The target is a protein from a bony vertebrate (Euteleostomi) that contains an alpha-D-phosphohexomutase alpha/beta/alpha domain. Its site is a largely helical surface, where nonpolar patches lie among lysines and arginines, bordered by a strand and an exposed loop.

Target sequence: MGDVNSNVPLTAARSTGDAQLDRAVWQWLSWDKNQKTKEQIENLLQNGKHKELRDRLCCRLTFGTAGLRSAMGAGFCYINDLTVIQSTQGIYKYLERSFSDFKQRGFVVGYDTRGQVTSNCSSKKLAKLTAAVLLAKDVPVYFFSTYVPTPFVPYAVQQLKAVAGVMITASHNRKEDNGYKVKLNSEVCNASVKSLHSESNHDVGKTARKQSSI

Starting minibinder, 65 residues: MTEKEKRLKELDKQFDLMFSKPSSQSEQKEVGREMLDANGYDADKLTKGLSDEELEEIFFIDENN

A model of the two together, with the target as the first chain:
Amino acid sequence: MGDVNSNVPLTAARSTGDAQLDRAVWQWLSWDKNQKTKEQIENLLQNGKHKELRDRLCCRLTFGTAGLRSAMGAGFCYINDLTVIQSTQGIYKYLERSFSDFKQRGFVVGYDTRGQVTSNCSSKKLAKLTAAVLLAKDVPVYFFSTYVPTPFVPYAVQQLKAVAGVMITASHNRKEDNGYKVKLNSEVCNASVKSLHSESNHDVGKTARKQSSI
Amino acid sequence: MTEKEKRLKELDKQFDLMFSKPSSQSEQKEVGREMLDANGYDADKLTKGLSDEELEEIFFIDENN
């Protein structure tokens, strides 16, 4: 029987027998600051649920044109405080490199009513963490004062002339799901794409891949 | 309620009020940093950003998309 104390680092006596998994568990427990999602991982470890631990921790989010969608809860490929903060760090890096006026034009953040009490997770909380990361990096944030449908975010991005925005929603998917959907300003992207088209067709592909690789 | 929980509740209130009235970029930056800290994150480390190696470690990146 595995006896895992939440304050004790993994040792050989509490090893899963899989070095990759042990490293992933240690990383998660070190990086995650949400007590509920930490408890989820600690409980799985204590109960010997190694397959579920691998499914949650030995994976990566794939960031693409549809954005991120997964169940809420603990894990490096699930939707939670840590993965949303990391996604925001990634999109910041991309936008800062790609648009010199990013910190002048800013970023829109919207959210829906989705939440999961057992993970201390909600679309609004995730939206506030997203905003906090950006504000701390000197990015102006346009934060919706209430829940909104997804189309409001790209509309606000265009009207406020922000560089991009994010909508935190799983739309009509399962109640345990959520998503981190990135919306770029089409006017900014169209102008950049048009300029690259007049110079080289090769450069159009590079611009599109940059947007899809986040 | 712990002192950390009281701080987070007050910061959450400040956050909401910050968007309902004019506020400076410096005030907004400070609230953002304090919210990260109150949630247990190192705001200096988070704002330093991700290296290319850290980004590749966190995300699966499809270079052909």

All the structures and binding effects described here come from computation, and none has been measured experimentally. Edits always refer to the binder. Each mutant is made from the template, the best design so far, and compared with it.

What follows from F19P, S51N, D52L and E56D? Binder F19 rests on target V141 and F143, S51 grazes target K93, D52 forms salt bridges with target K93 and R97, and the backbone of E56 hydrogen-bonds to target R60.

Predicted binding is far weaker. No reliable pose emerges, so the new contacts are unknown. Proline may disrupt the first helix, and leucine cannot form salt bridges, but neither effect is isolated.

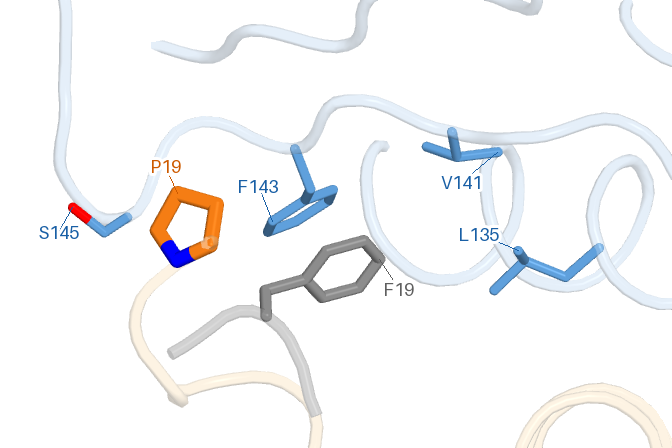
F19P, overlaid on the earlier pose near target V141 and F143, with the old side chain gray, the new one orange and target residues blue. Here and below, any dashes link polar atoms that lie close in one sampled model; the discussion ignores those that don't recur across predictions.

How does Y41F fare, at a loop tyrosine that lies against target K33 and I85?

The edit is predicted to be neutral and is not kept. Phenylalanine holds both contacts and adds target D81, suggesting that the ring serves here without its hydroxyl.

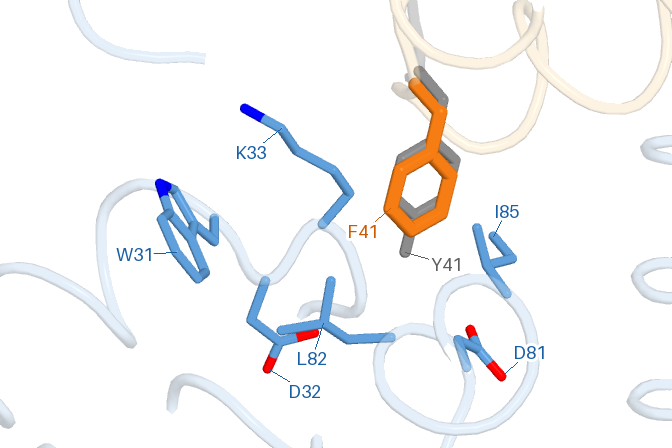
Y41F beside target K33, D81 and I85.

What about N39D, D52I, L55R and F60Y? Binder N39 touches target L129, D52 pairs with target K93 and R97, L55 leans on that lysine, and F60 bonds backbone to backbone with target L61.

This mutant is predicted to bind worse. The pose shifts, D39 makes only faint contact, I52 and R55 have no steady partners, and Y60 meets target T62 and the backbone of target F63. Removing an acid and adding a base near a positive patch plausibly contributes.

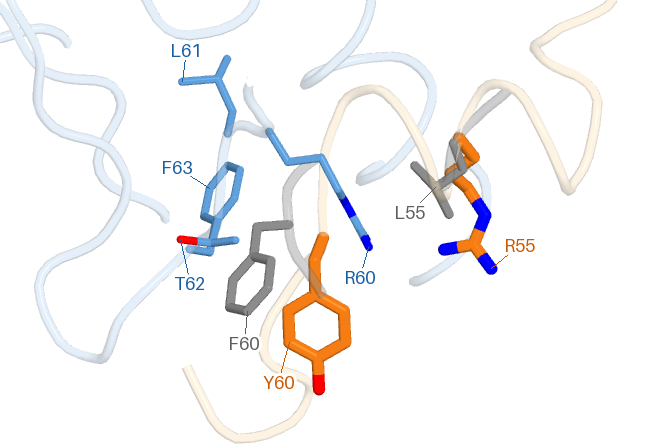
F60Y and L55R with target R60 to F63, the old binder overlaid on the new pose.

What does R33V do in the second helix, where the arginine lies against target A136?

Predicted affinity decreases sharply. Valine still touches that alanine, but the pose moves and binder M35 trades target K128 for A132. The contacts do not explain so large a loss, though valine's low helix propensity might play a part.

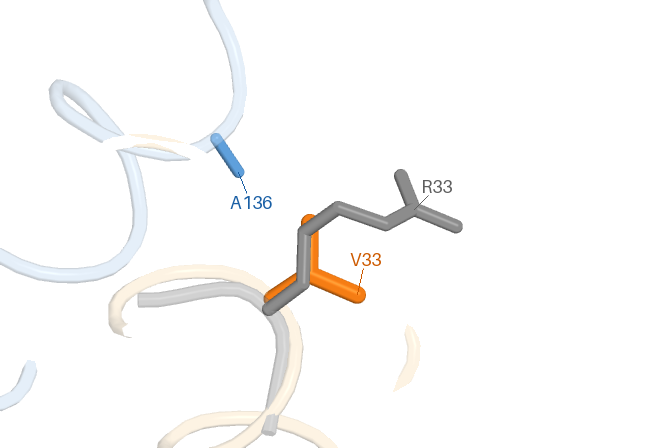
R33V next to target A136.

How does L46V compare? This third-helix leucine contacts target I85, and its backbone hydrogen-bonds to target Q89.

Predicted binding is stronger, and this mutant becomes the template. Valine keeps both interactions and adds target V133. Elsewhere, binder Y41 bonds to the backbone of target K33, while binder L50 and L55 reach target Q86 and G90, respectively. The shorter side chain may let the region settle closer.

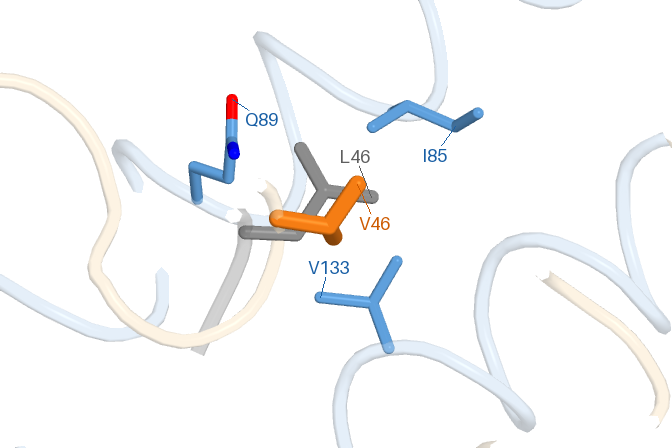
L46V among target I85, Q89 and V133.

What happens with N39H, where the second-helix asparagine touches target L129?

Predicted affinity is essentially unchanged, and the template stays. Histidine rests on the same leucine, so its ring apparently adds little.

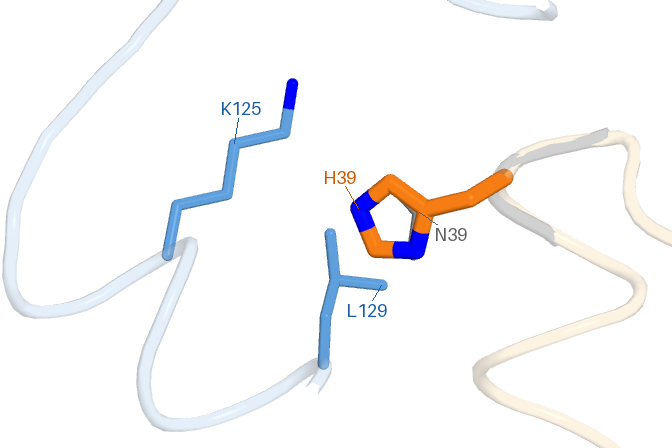
N39H near target K125 and L129.

What is the effect of G32A, at a second-helix glycine that only skims target A132, L135 and A136?

It is predicted to be neutral. The new methyl meets target A132 and L135, and binder D16 gains a salt bridge to target K124, but binder D62 loses its backbone bond to target F63. These changes may offset one another.

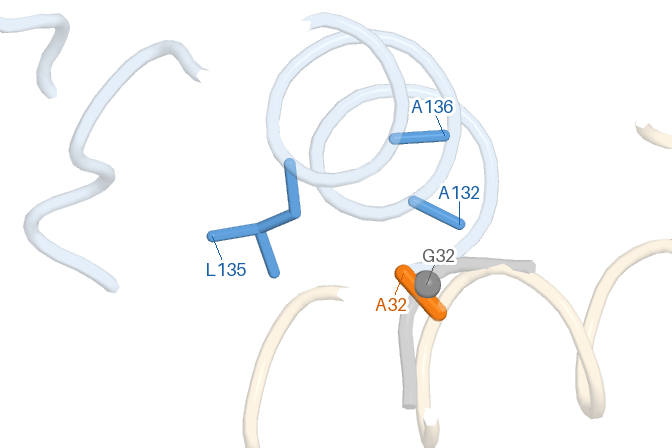
G32A facing target A132, L135 and A136.

How do F15D, L50V, D52N and E57D act together? Binder F15 sits on target K128, A131 and F143, while L50 contacts target Q86, Q89 and K93. Binder D52 pairs with target K93 and R97, and E57 grazes target R60.

Predicted affinity is much lower. In a shifted pose, D15 and N52 lose steady contact and V50 only brushes target K93, although the D57 backbone bonds to target R60. Losing both aromatic packing and salt bridges is a likely cause.

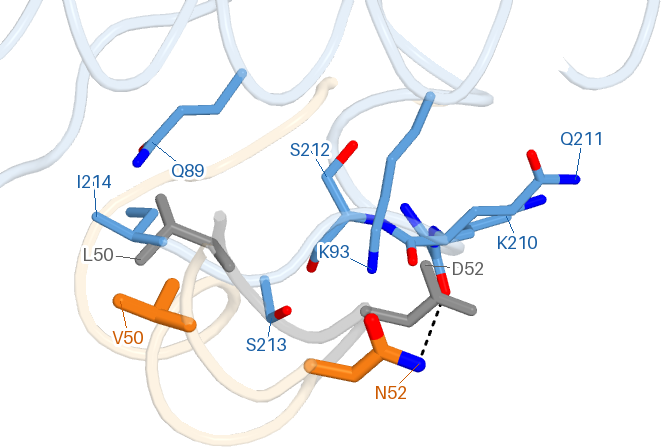
L50V and D52N with target Q89, K93 and K210 to I214.

What comes of Q25H, Q28W, I58L and F59Y? Binder Q25 bonds to the backbone of target D138, Q28 touches target L135, I58 touches target Q86, and F59 nestles among target L61, F63, Q86 and S87.

The combination is predicted to be strongly deleterious. The pose changes, W28 and L58 keep their partners, and H25 loses the hydrogen bond. Y59 bonds to the backbone of target S87 but packs only against target F63, hinting that a hydroxyl fits this pocket poorly, though the other edits may contribute.

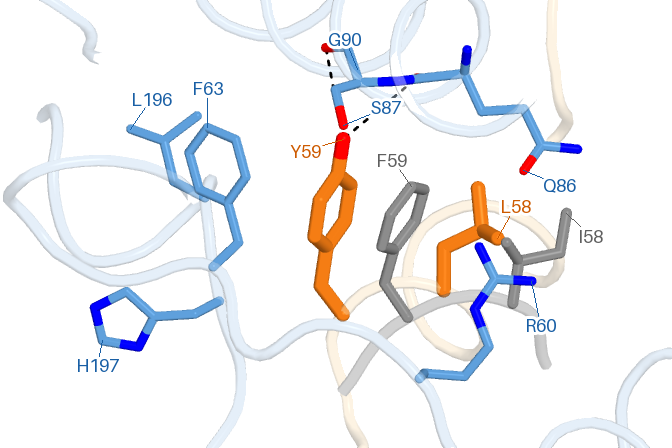
F59Y and I58L near target F63, Q86 and S87.

And L17I, V46P, F60G and E63F? Binder L17 and E63 have no steady partners, and V46 contacts target I85, Q89 and V133. Binder F60 lies on target R60 and T62 and bonds to the backbones of target L61 and F63.

Predicted binding is weaker. The binder shifts, P46 only grazes target Q89, and I17, G60 and F63 make no lasting contact. Binder T47 also lets go of target A136 and its bond to K137, so proline may be distorting the third helix.

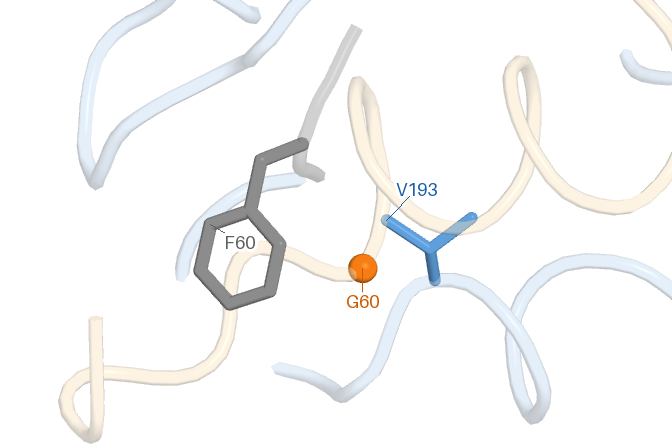
F60G with target V193, the old binder overlaid on the new pose.

What does D62S change, given that this loop aspartate bonds backbone to backbone with target F63?

The mutant is predicted to bind about as well as the template. Serine makes the same bond, which presumably needs no acidic side chain.

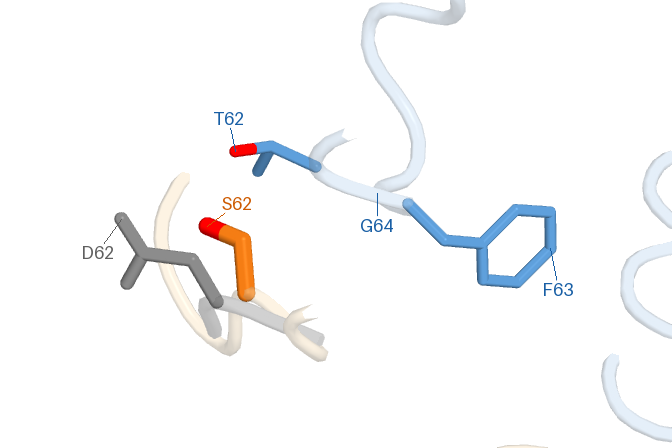
D62S alongside target T62, F63 and G64.

How do D12Y, F19T, T47Q and F60M fare? Binder D12 forms a salt bridge with target K128, F19 covers target V141 and F143, T47 meets target A136 and K137, and F60 runs along target R60 to F63.

Predicted affinity decreases. Q47 and M60 preserve most contacts, but Y12 moves to target Y142 and L160, and T19 touches target V141 and Y142. Binder F15 and D16 both lose target K128, which points to a disturbed first helix as the probable cost.

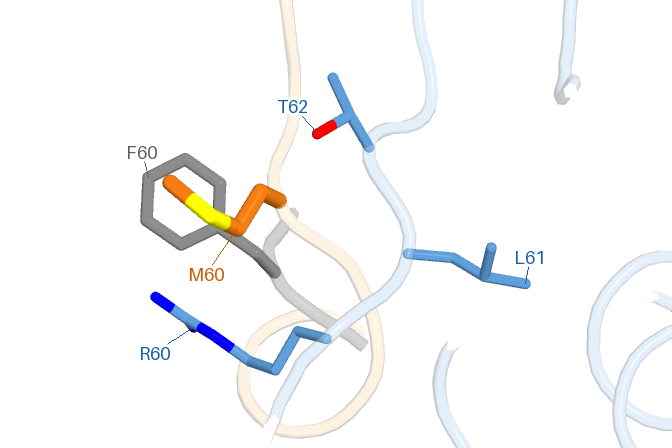
F60M beside target R60, L61 and T62.

What results from N39H, V46L, F60G and D62S? Binder N39 touches target L129, V46 packs against target I85 and V133, and F60 and D62 pair with the target backbone at L61 and F63.

The set is predicted to be deleterious. H39 keeps its partner, but the pose shifts, L46 lacks target V133, and G60 and S62 lose their backbone bonds. Undoing the earlier valine edit probably accounts for some of the loss.

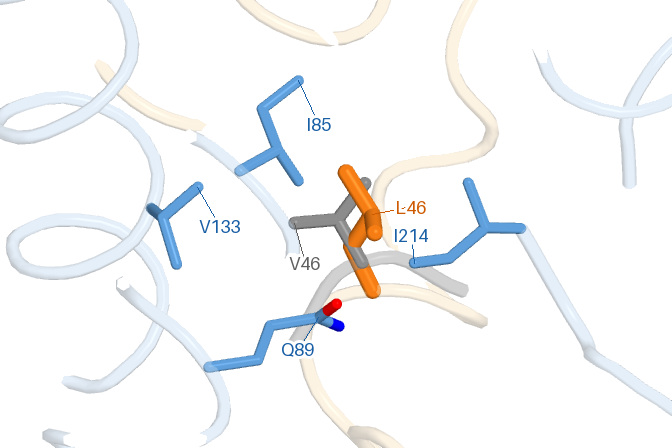
V46L among target I85, Q89 and V133.

What about N65Q, at a terminal residue with no steady target contact?

Predicted binding is about the same, so the edit is not kept. Glutamine lies against target G64 and T65 and hydrogen-bonds to target T65 and the A66 backbone. Ordering a flexible end may cost as much as these bonds return.

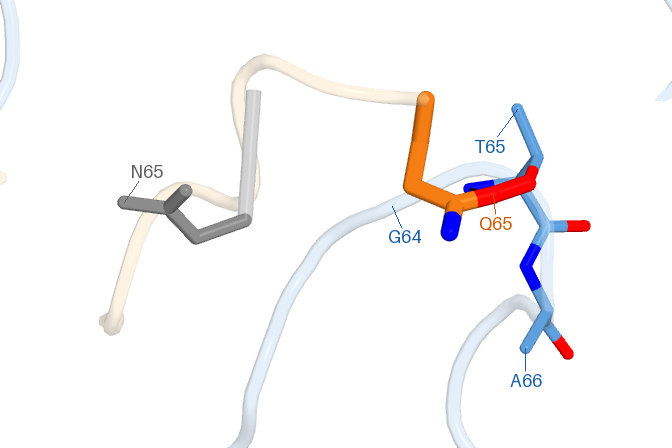
N65Q with target G64, T65 and A66, the old binder overlaid on the new pose.

What do Q28K, E34A, F60G and D62E do? Binder Q28 touches target L135, E34 has no steady partner, and F60 and D62 lie along target R60 to F63.

Together they are predicted to be neutral. K28 keeps target L135, which binder K29 now also touches, and A34 stays free. G60 and E62 merely brush target R60 and H197, respectively. The contacts of binder F60 thus seem dispensable here, which cautions against blaming F60G alone for earlier losses.

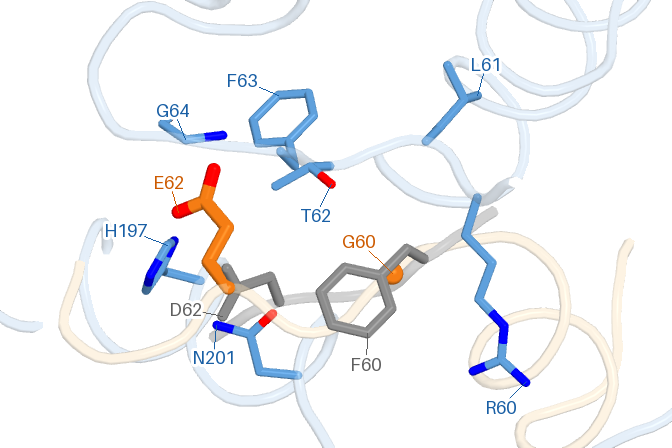
F60G and D62E near target R60 to G64 and H197.

How does Y41F behave in the current template, where the tyrosine contacts target K33, D81 and I85 and bonds to the K33 backbone?

Predicted affinity again holds level. The pose shifts, and phenylalanine gives up the hydrogen bond while adding target L82, perhaps an even exchange.

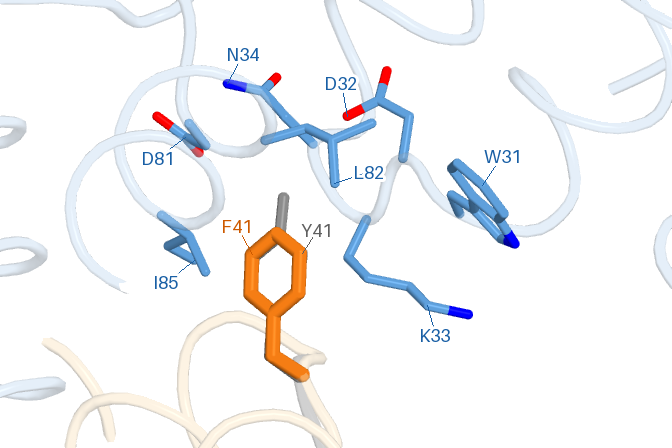
Y41F amid target K33, D81, L82 and I85.

What follows from F19M, K29R, L36I and E63F? Binder F19 rests on target V141 and F143, K29 touches target A136 and pairs with D138, L36 covers target A132 and V133, and E63 has no steady partner.

Predicted affinity is higher, and this mutant becomes the template. M19 retains only target V141, while R29 and I36 keep their predecessors' contacts. Binder F63 now lies on target F63, G64 and T65, and binder N65 bonds to target T65. The added aromatic packing is a plausible reason, but it is not isolated, and E63F also appears in an earlier mutant predicted to bind worse.

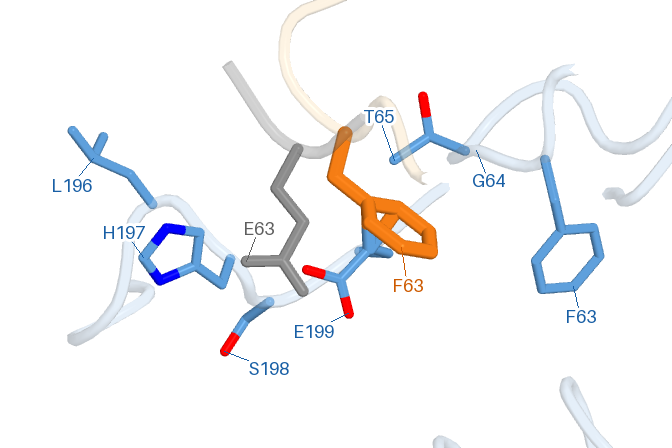
Binder E63F beside target F63, G64 and T65.

This mutant is the best design overall. It carries F19M, K29R, L36I, L46V and E63F, and is predicted to bind far better than the start.

Final sequence: MTEKEKRLKELDKQFDLMMSKPSSQSEQREVGREMIDANGYDADKVTKGLSDEELEEIFFIDFNN

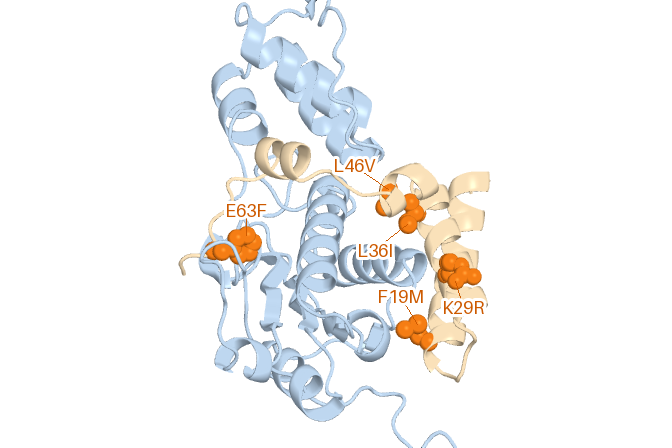
The final complex, with the target pale blue, the binder pale orange and side chains that differ from the start as orange spheres.

The predictions favor a binder that covers the target's nonpolar patches and complements the charges around them. The clearest preference is for valine over leucine at binder position 46, against target I85 and V133. The best design also places nonpolar F15, M19 and I36 on the target's helix and strand, and aromatic F59 and F63 on its loop. Its acids D12, D16 and D52 meet target K128, K93 and R97, and its R29 pairs with target D138, though support for these roles comes only from modelled contacts and combined edits.

Binder positions 32, 39, 41, 62 and 65 tolerate the modest single edits tried. The predictions disfavor valine in place of binder R33 and, less certainly, prolines in the helices, tyrosine at 59, polar replacements at 15 and 19, and removal of the acids at 12 and 52.